# Side-chain swaps in a minibinder against Peptidase M15A

The target is the protein Peptidase M15A, shown as a sequence that may cover only one domain.

Target sequence: MRTLFRVALGCVLSLGLLSPAEAVEKKKRHFFMKHDTTVAYTLQRVSVKANCFPDELKAILAHIAKQTGKKPVVTSGHRPRSGRSQHSHCFAADIRVPGVSEKKIVAAARSAPGIGGIGRYCNGIVHVDIGPKRTWNYC

Starting binder, 87 residues: QPISRFRRRGMIIEVELLSRRRVRGRTYYRFRARITYNGRTHTFTLEVYRRGRRYYWEDDDGNRAAYDPDDPNSLYAQIVRAAIALI

Modelled complex:
Amino acid sequence: MRTLFRVALGCVLSLGLLSPAEAVEKKKRHFFMKHDTTVAYTLQRVSVKANCFPDELKAILAHIAKQTGKKPVVTSGHRPRSGRSQHSHCFAADIRVPGVSEKKIVAAARSAPGIGGIGRYCNGIVHVDIGPKRTWNYC
Amino acid sequence: QPISRFRRRGMIIEVELLSRRRVRGRTYYRFRARITYNGRTHTFTLEVYRRGRRYYWEDDDGNRAAYDPDDPNSLYAQIVRAAIALI
């Protein structure tokens, strides 16, 4: 019985084991994602307007990059003359993620904190915004 | 006019109670919401009413939902929460 206590105490010490290598790898991975101060997206063309994206929208795009493992490509951002669209207020991005299906992009977007609208177009493009929560499918 | 003003991640949000209307024993509260960030302003109207234990809202673009007090973190949820607090 006393010998079993000493073995149990050793098992308690093992409860603190993430190995140093695993802890460093996790920390490096999170640090790299957080330290990448370039936005977690690219623009399809230089004419895509994304300079007015709120930090909340940028965080959604970063979340999608994390969930899918690849940076989204923004195909459309700010569209000032788009009426009531969230694009008119610079609150929306149309994106594709290379090699990632629309369904997977939608799943990543749906789990993003603060997500608003999510739209599918069945051409590889998904809409995300920080407006009212809603979904649409123009397929 | 009762007004709520708060900040959210580089935005200034203002929610102002504009009017009340009573229809068949239910009171509908109309608000103006204004979101200002980076020198840009987005303004819309919001109508809120209570039914049973829940608040419901509709904006001027036809979006409508029940307010979910267990999921308050989105921009629109915070705007609706601020509107409810003015009732």
């Amino acid at each position: 019985m006393r010998t079993l206590f000493r073995v149990a105490l050793g098992c308690v010490l093992s409860l603190g084991l993430l190995s140093p290598a695993e802890a460093v790898e996790k920390k490096k991975r999170h640090f790299f994602m957080k330290h990448d101060t370039t936005v977690a997206y690219t623009l399809q063309r230089v004419s895509v307007k994304a300079n007015c994206f709120p930090d909340e929208l940028k965080a959604i795009l970063a979340h999608i990059a994390k969930q899918t493992g690849k940076k989204p490509v923004v195909t459309s951002g700010h569209r000032p003359r788009s009426g009531r669209s969230q694009h008119s207020h610079c609150f929306a991005a149309d994106i594709r993620v290379p090699g990632v299906s629309e369904k997977k992009i939608v799943a990543a977007a749906r789990s993003a904190p603060g997500i608003g609208g999510i739209g599918r177009y069945c051409n590889g493009i998904v809409h995300v915004d920080i407006g009212p929560k809603r979904t649409w499918n123009y397929c | 006019q009762p007004i709520s003003r708060f900040r959210r991640r580089g935005m200034i949000i203002e929610v102002e109670l504009l009017s009340r209307r009573r229809v068949r024993g239910r009171t509908y509260y109309r608000f103006r919401a204004r979101i200002t960030y980076n020198g840009r302003t987005h303004t819309f109207t919001l109508e809120v009413y209570r039914r049973g234990r829940r608040y419901y809202w509709e904006d001027d673009d036809g979006n409508r939902a029940a307010y979910d007090p267990d999921d308050p973190n989105s921009l629109y949820a915070q705007i609706v929460r601020a509107a409810i607090a003015l009732i």

The site consists mostly of loops. It includes the target's Cys52 to Glu56, His78, Arg84, Gln86, His89 to Phe91, Pro113 to Gly116 and Ile130 to Lys133, with Arg134 alongside.

All structures and binding outcomes described here come from computation, and none from experiment. Each step swaps one or two binder residues in the template, the best design so far, and is judged against it.

## Step 1: R40V and D60V

The binder's Arg40, on strand 4, lies against the target's Cys52, and its loop residue Asp60 holds target Arg84 through a salt bridge and a backbone hydrogen bond. Changing both to valine is predicted to be strongly deleterious. No reliable pose emerges. Valine is short and cannot form a salt bridge, but neither swap can be singled out.

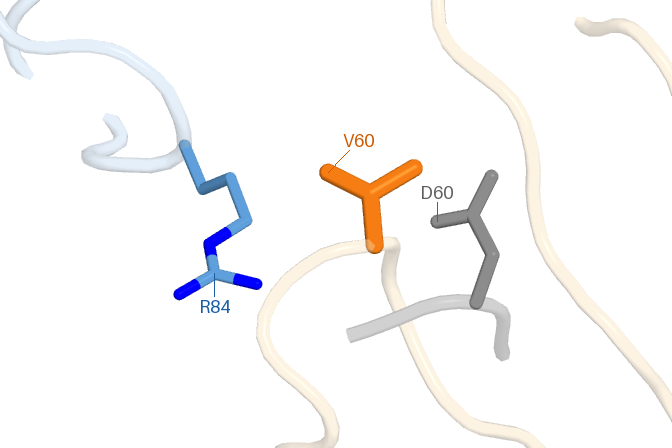
D60V beside target Arg84, with the old side chain gray, the new one orange and target residues blue. Dashes in these pictures mark polar contacts in a single prediction; the discussion ignores those that don't recur across predictions.

## Step 2: R40K

Here the binder's Arg40, which touches target Cys52, becomes lysine. The swap is predicted to impair binding. Lys40 leaves Cys52 and only grazes target His78, while binder Tyr37 loses its contacts with the target's His89 backbone and Phe91. Positive charge alone apparently cannot replace the packing.

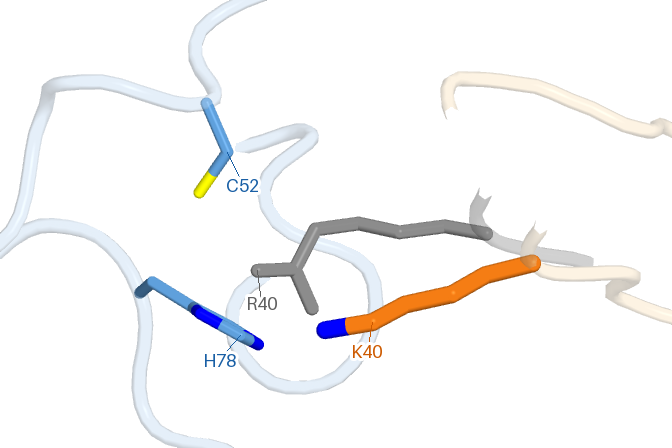
R40K with target Cys52 and His78.

## Step 3: N63K and D71S

On binder strand 6, Asn63 rests on target Pro132 and hydrogen-bonds to Arg134, while the binder's loop residue Asp71 pairs with target Lys133. The two swaps together are predicted to be deleterious. Lys63 sits against the like-charged Arg134, Ser71 makes no lasting contact, and binder Tyr37 again releases His89 and Phe91. Repulsion may contribute, though its effect is not isolated.

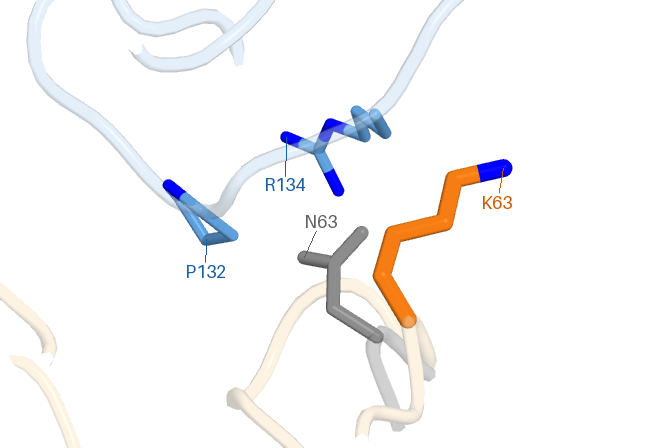
N63K with target Pro132 and Arg134.

## Step 4: S74N

The binder's Ser74, in the loop before helix 1, touches target Gly114. Asparagine here is predicted to improve binding, and this design becomes the template. Asn74 hydrogen-bonds to the backbone of target Ile115 and Gly131. Its longer amide side chain probably bridges two loops that serine cannot, outweighing the packing lost between binder Leu75 and target Ile130.

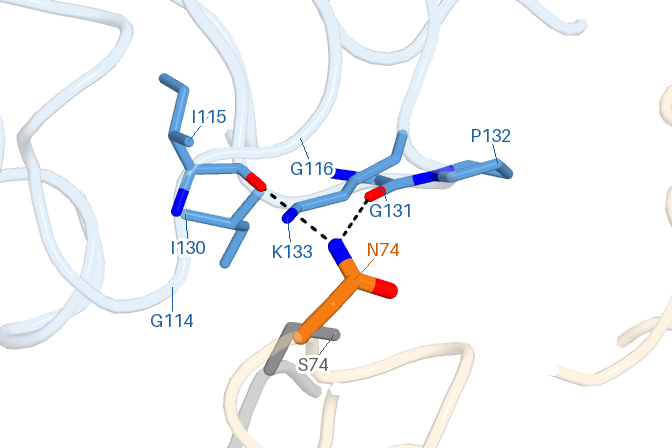
S74N among target Gly114 to Gly116 and Ile130 to Lys133.

## Step 5: M11V and Y37L

Binder Met11, on strand 2, covers target Pro54 and Phe91, and binder Tyr37, on strand 3, also meets Pro54. Shrinking both is predicted to impair binding severely. The pose changes, with Leu37 on Pro54 and Phe91 and Val11 just brushing target Glu56. The smaller pair may fill this hydrophobic patch too poorly to hold the original orientation.

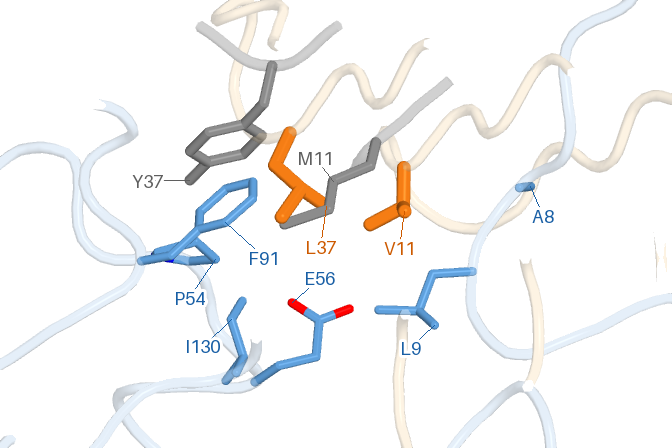
Y37L and M11V near target Pro54, Glu56, Phe91 and Ile130, with the old binder laid onto the new pose.

## Step 6: D60Y

In the current template, binder Asp60 makes a backbone hydrogen bond to target Arg84. Tyrosine in its place is predicted to be deleterious. Tyr60 keeps the bond and packs against Arg84, and binder Leu75 and Tyr76 gain contacts with target Ile130 and Gln86. However, binder Asp61 stops packing on Arg84 and binder Asn63 leaves target Pro132, suggesting that the ring displaces useful neighbors.

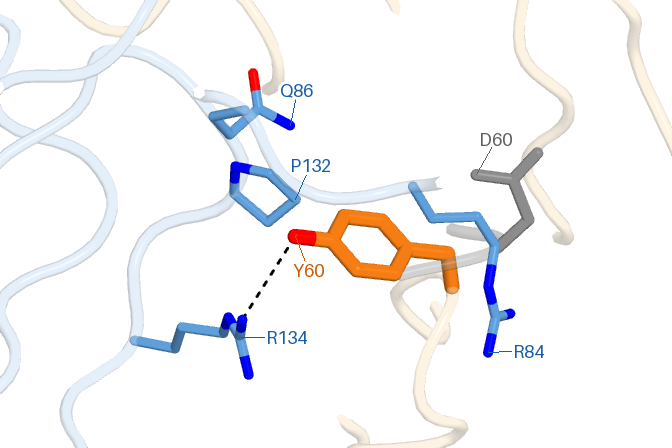
D60Y near target Arg84, Gln86, Pro132 and Arg134, with the old binder laid onto the new pose.

## Step 7: H42R

His42, on binder strand 4, lies against target His89 and Phe91. Arginine is predicted to be neutral and is not kept. It preserves both contacts and hydrogen-bonds to His89, as binder Asp61 now does, while binder Met11 slips off Phe91. The gains and loss may simply cancel.

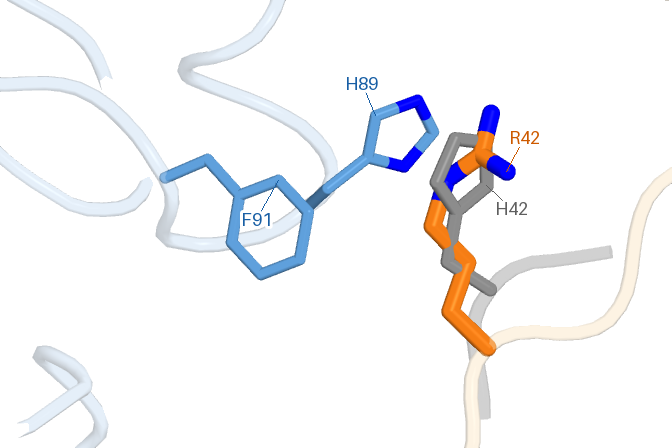
H42R with target His89 and Phe91.

## Step 8: M11F and L75R

The binder's Met11 contacts target Pro54 and Phe91, and its Leu75, in helix 1, lightly touches target Glu56, Phe91 and Ile130. This pair of swaps is predicted to be strongly deleterious. Phe11 retains the methionine's partners and adds Glu56, while Arg75 forms a salt bridge with Glu56 and meets Ile130. Binder Ile35 and Arg40, though, lose target Phe91 and Cys52, so the larger residues may crowd the patch.

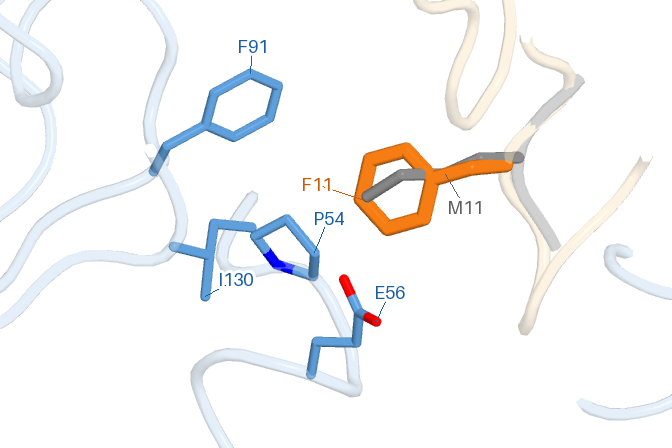
M11F near target Pro54, Glu56, Phe91 and Ile130, with the old binder laid onto the new pose.

## Step 9: N73H and L75K

The binder's loop residue Asn73 skims target Glu56 and Gly114, and its Leu75 skims Glu56, Phe91 and Ile130. Swapping both is predicted to impair binding greatly. The complex cannot be placed with confidence. As in step 8, a charge at position 75 near hydrophobic groups is a possible cause, but neither step tests it alone.

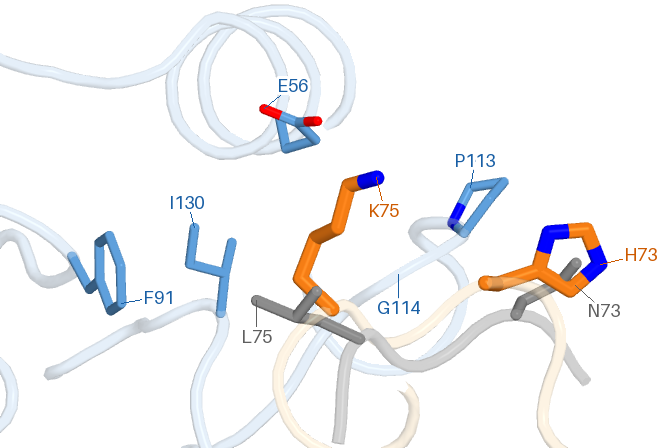
L75K and N73H with target Glu56, Phe91, Pro113, Gly114 and Ile130.

## Step 10: R26I

Arg26, on binder strand 3, has no persistent contact with the target. Isoleucine is predicted to be neutral, and the template stays. Ile26 makes no steady contact either, as expected for a position away from the interface.

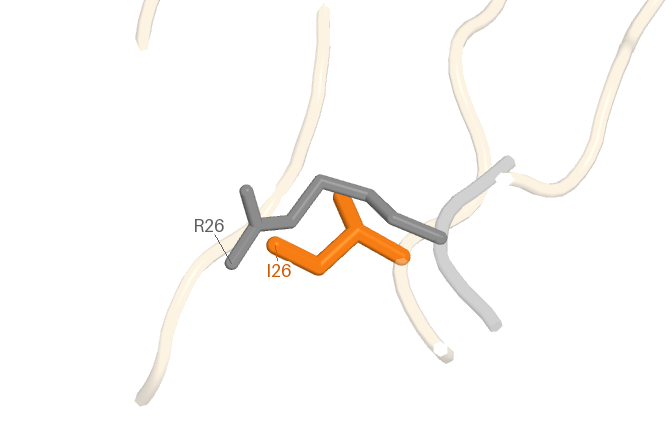
R26I, with no target residue close enough to draw.

## Step 11: N63L

Binder Asn63 rests on target Pro132. Leucine, though similar in size, is predicted to be highly deleterious. No dependable pose remains to explain the result. One possibility is that the position, close to target Arg134, needs a neutral polar group, which neither leucine nor lysine supplies.

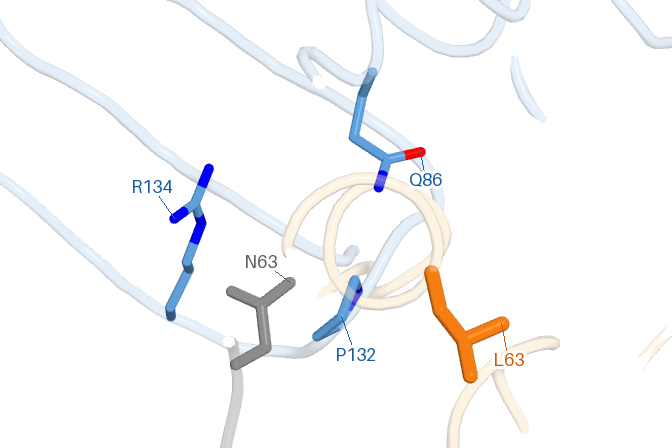
N63L near target Gln86, Pro132 and Arg134, with the variant laid onto the earlier design's pose.

## Step 12: I35F and R40I

Ile35, on binder strand 3, touches target Phe91, and binder Arg40 touches target Cys52. Together these swaps are predicted to impair binding severely. The pose is too uncertain to assign contacts. Phenylalanine may overfill the space beside Phe91, or a β-branched residue may fit position 40 poorly, a possibility step 1 also allows.

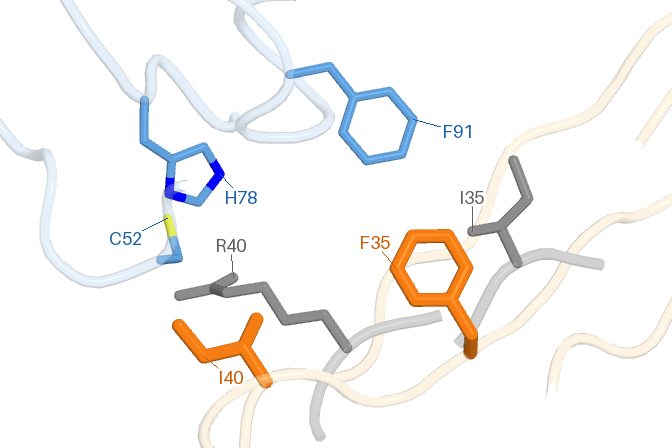
I35F and R40I with target Cys52, His78 and Phe91.

## Step 13: D61E and D71K

The binder's loop residues Asp61 and Asp71 pack against and form salt bridges with target Arg84 and Lys133, respectively. The double swap is predicted to be beneficial, and both changes enter the template. Glu61 packs on Arg84 and target His89 and hydrogen-bonds to the histidine. Lys71 has no stable partner, and binder Met11 leaves target Phe91. Glutamate's extra reach may explain the gain, which comes despite losing both salt bridges, but the swaps are not tested separately.

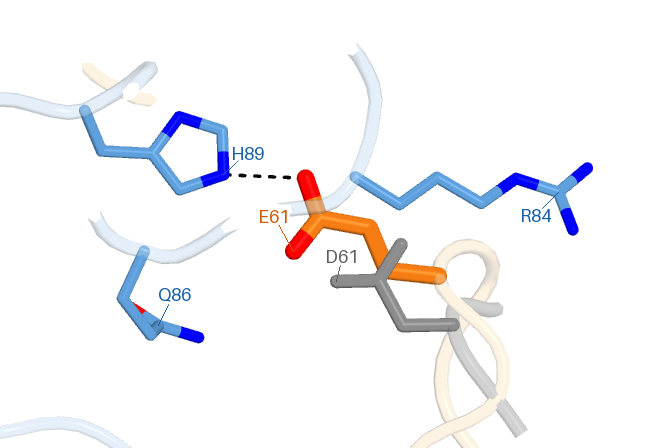
D61E with target Arg84, Gln86 and His89.

## Step 14: R40L

Binder Arg40 now hydrogen-bonds to target His78 as well as touching Cys52. Leucine is predicted to be neutral and is not carried forward. Leu40 keeps the Cys52 contact without the hydrogen bond, and the backbones of binder Asn73 and target Gly114 form a new bond. Packing seems to matter more than charge at position 40.

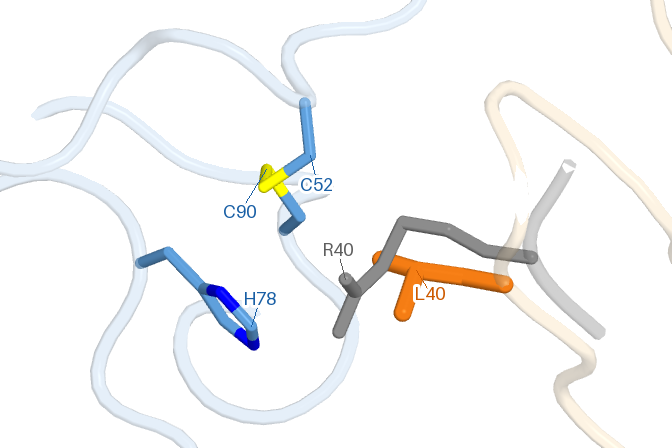
R40L with target Cys52, His78 and Cys90.

## Step 15: D60E and K71D

In this template, binder Asp60 only grazes target Arg84, and binder Lys71 has no steady contact. Lengthening the first and reverting the second is predicted to be strongly deleterious. Glu60 and Asp71 form salt bridges with target Arg84 and Lys133. Yet binder His42 and Glu61 lose their hydrogen bonds to target His89, and binder Asn63 moves from target Pro132 to Arg134. These losses probably outweigh the new ion pairs.

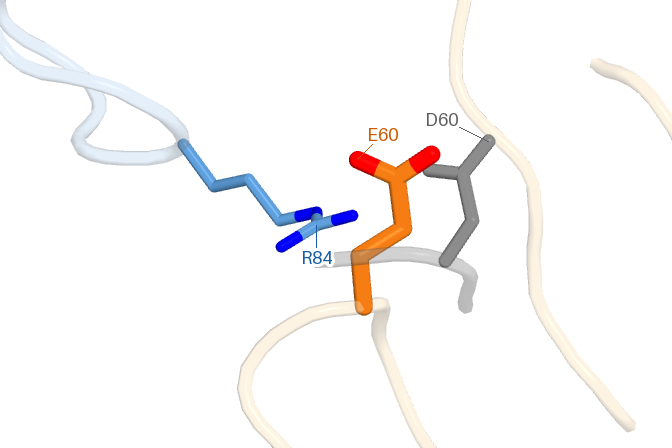
D60E with target Arg84.

## Step 16: E16R and R40W

Glu16, on binder strand 2, makes no regular target contact, while binder Arg40 engages target Cys52 and His78. The combination is predicted to be neutral, leaving the template unchanged. Arg16 likewise finds no partner, and Trp40 packs on both Cys52 and His78. The broad ring appears able to stand in for arginine.

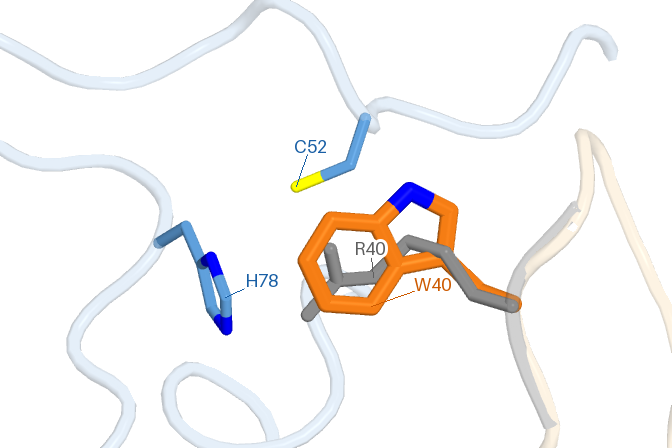
R40W with target Cys52 and His78.

## The resulting design

The best design is that of step 13, carrying D61E, D71K and S74N. It is predicted to bind better than the starting design, and its interface is modelled with confidence.

Final sequence: QPISRFRRRGMIIEVELLSRRRVRGRTYYRFRARITYNGRTHTFTLEVYRRGRRYYWEDDEGNRAAYDPDKPNNLYAQIVRAAIALI

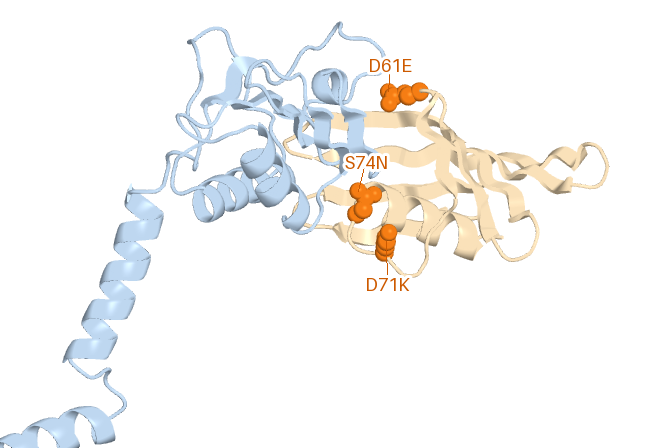
The final complex, with the target pale blue, the binder pale orange and side chains that differ from the start as orange spheres.

## What the predictions favor

The predictions favor hydrophobic and aromatic cover over the target's Pro54, Phe91, Ile130 and Pro132, supplied by binder Met11, Ile35, Tyr37, Trp57 and Tyr76. Around this sit polar contacts. Binder Asn74, the only swap predicted to be beneficial on its own, bonds to the backbone of target Ile115 and Gly131. Binder Tyr37, His42 and Glu61 bond to target His89, with arginine an acceptable substitute at 42. Binder Asn38 bonds to the backbone of target Cys52 and Phe53, and binder Arg8 pairs with target Glu56, though neither is varied here.

Binder position 40 favors a side chain that packs on target Cys52, as arginine, leucine and tryptophan do. Position 63 does best as asparagine and position 60 as aspartate.

The predictions argue against lysine at 40, leucine at 63 and tyrosine at 60. Paired swaps also suggest caution with resizing 11, 35 or 37, with β-branched residues at 40, and with positive charge at 63 or 75. An added salt bridge is not enough when packing or the bonds to target His89 are lost.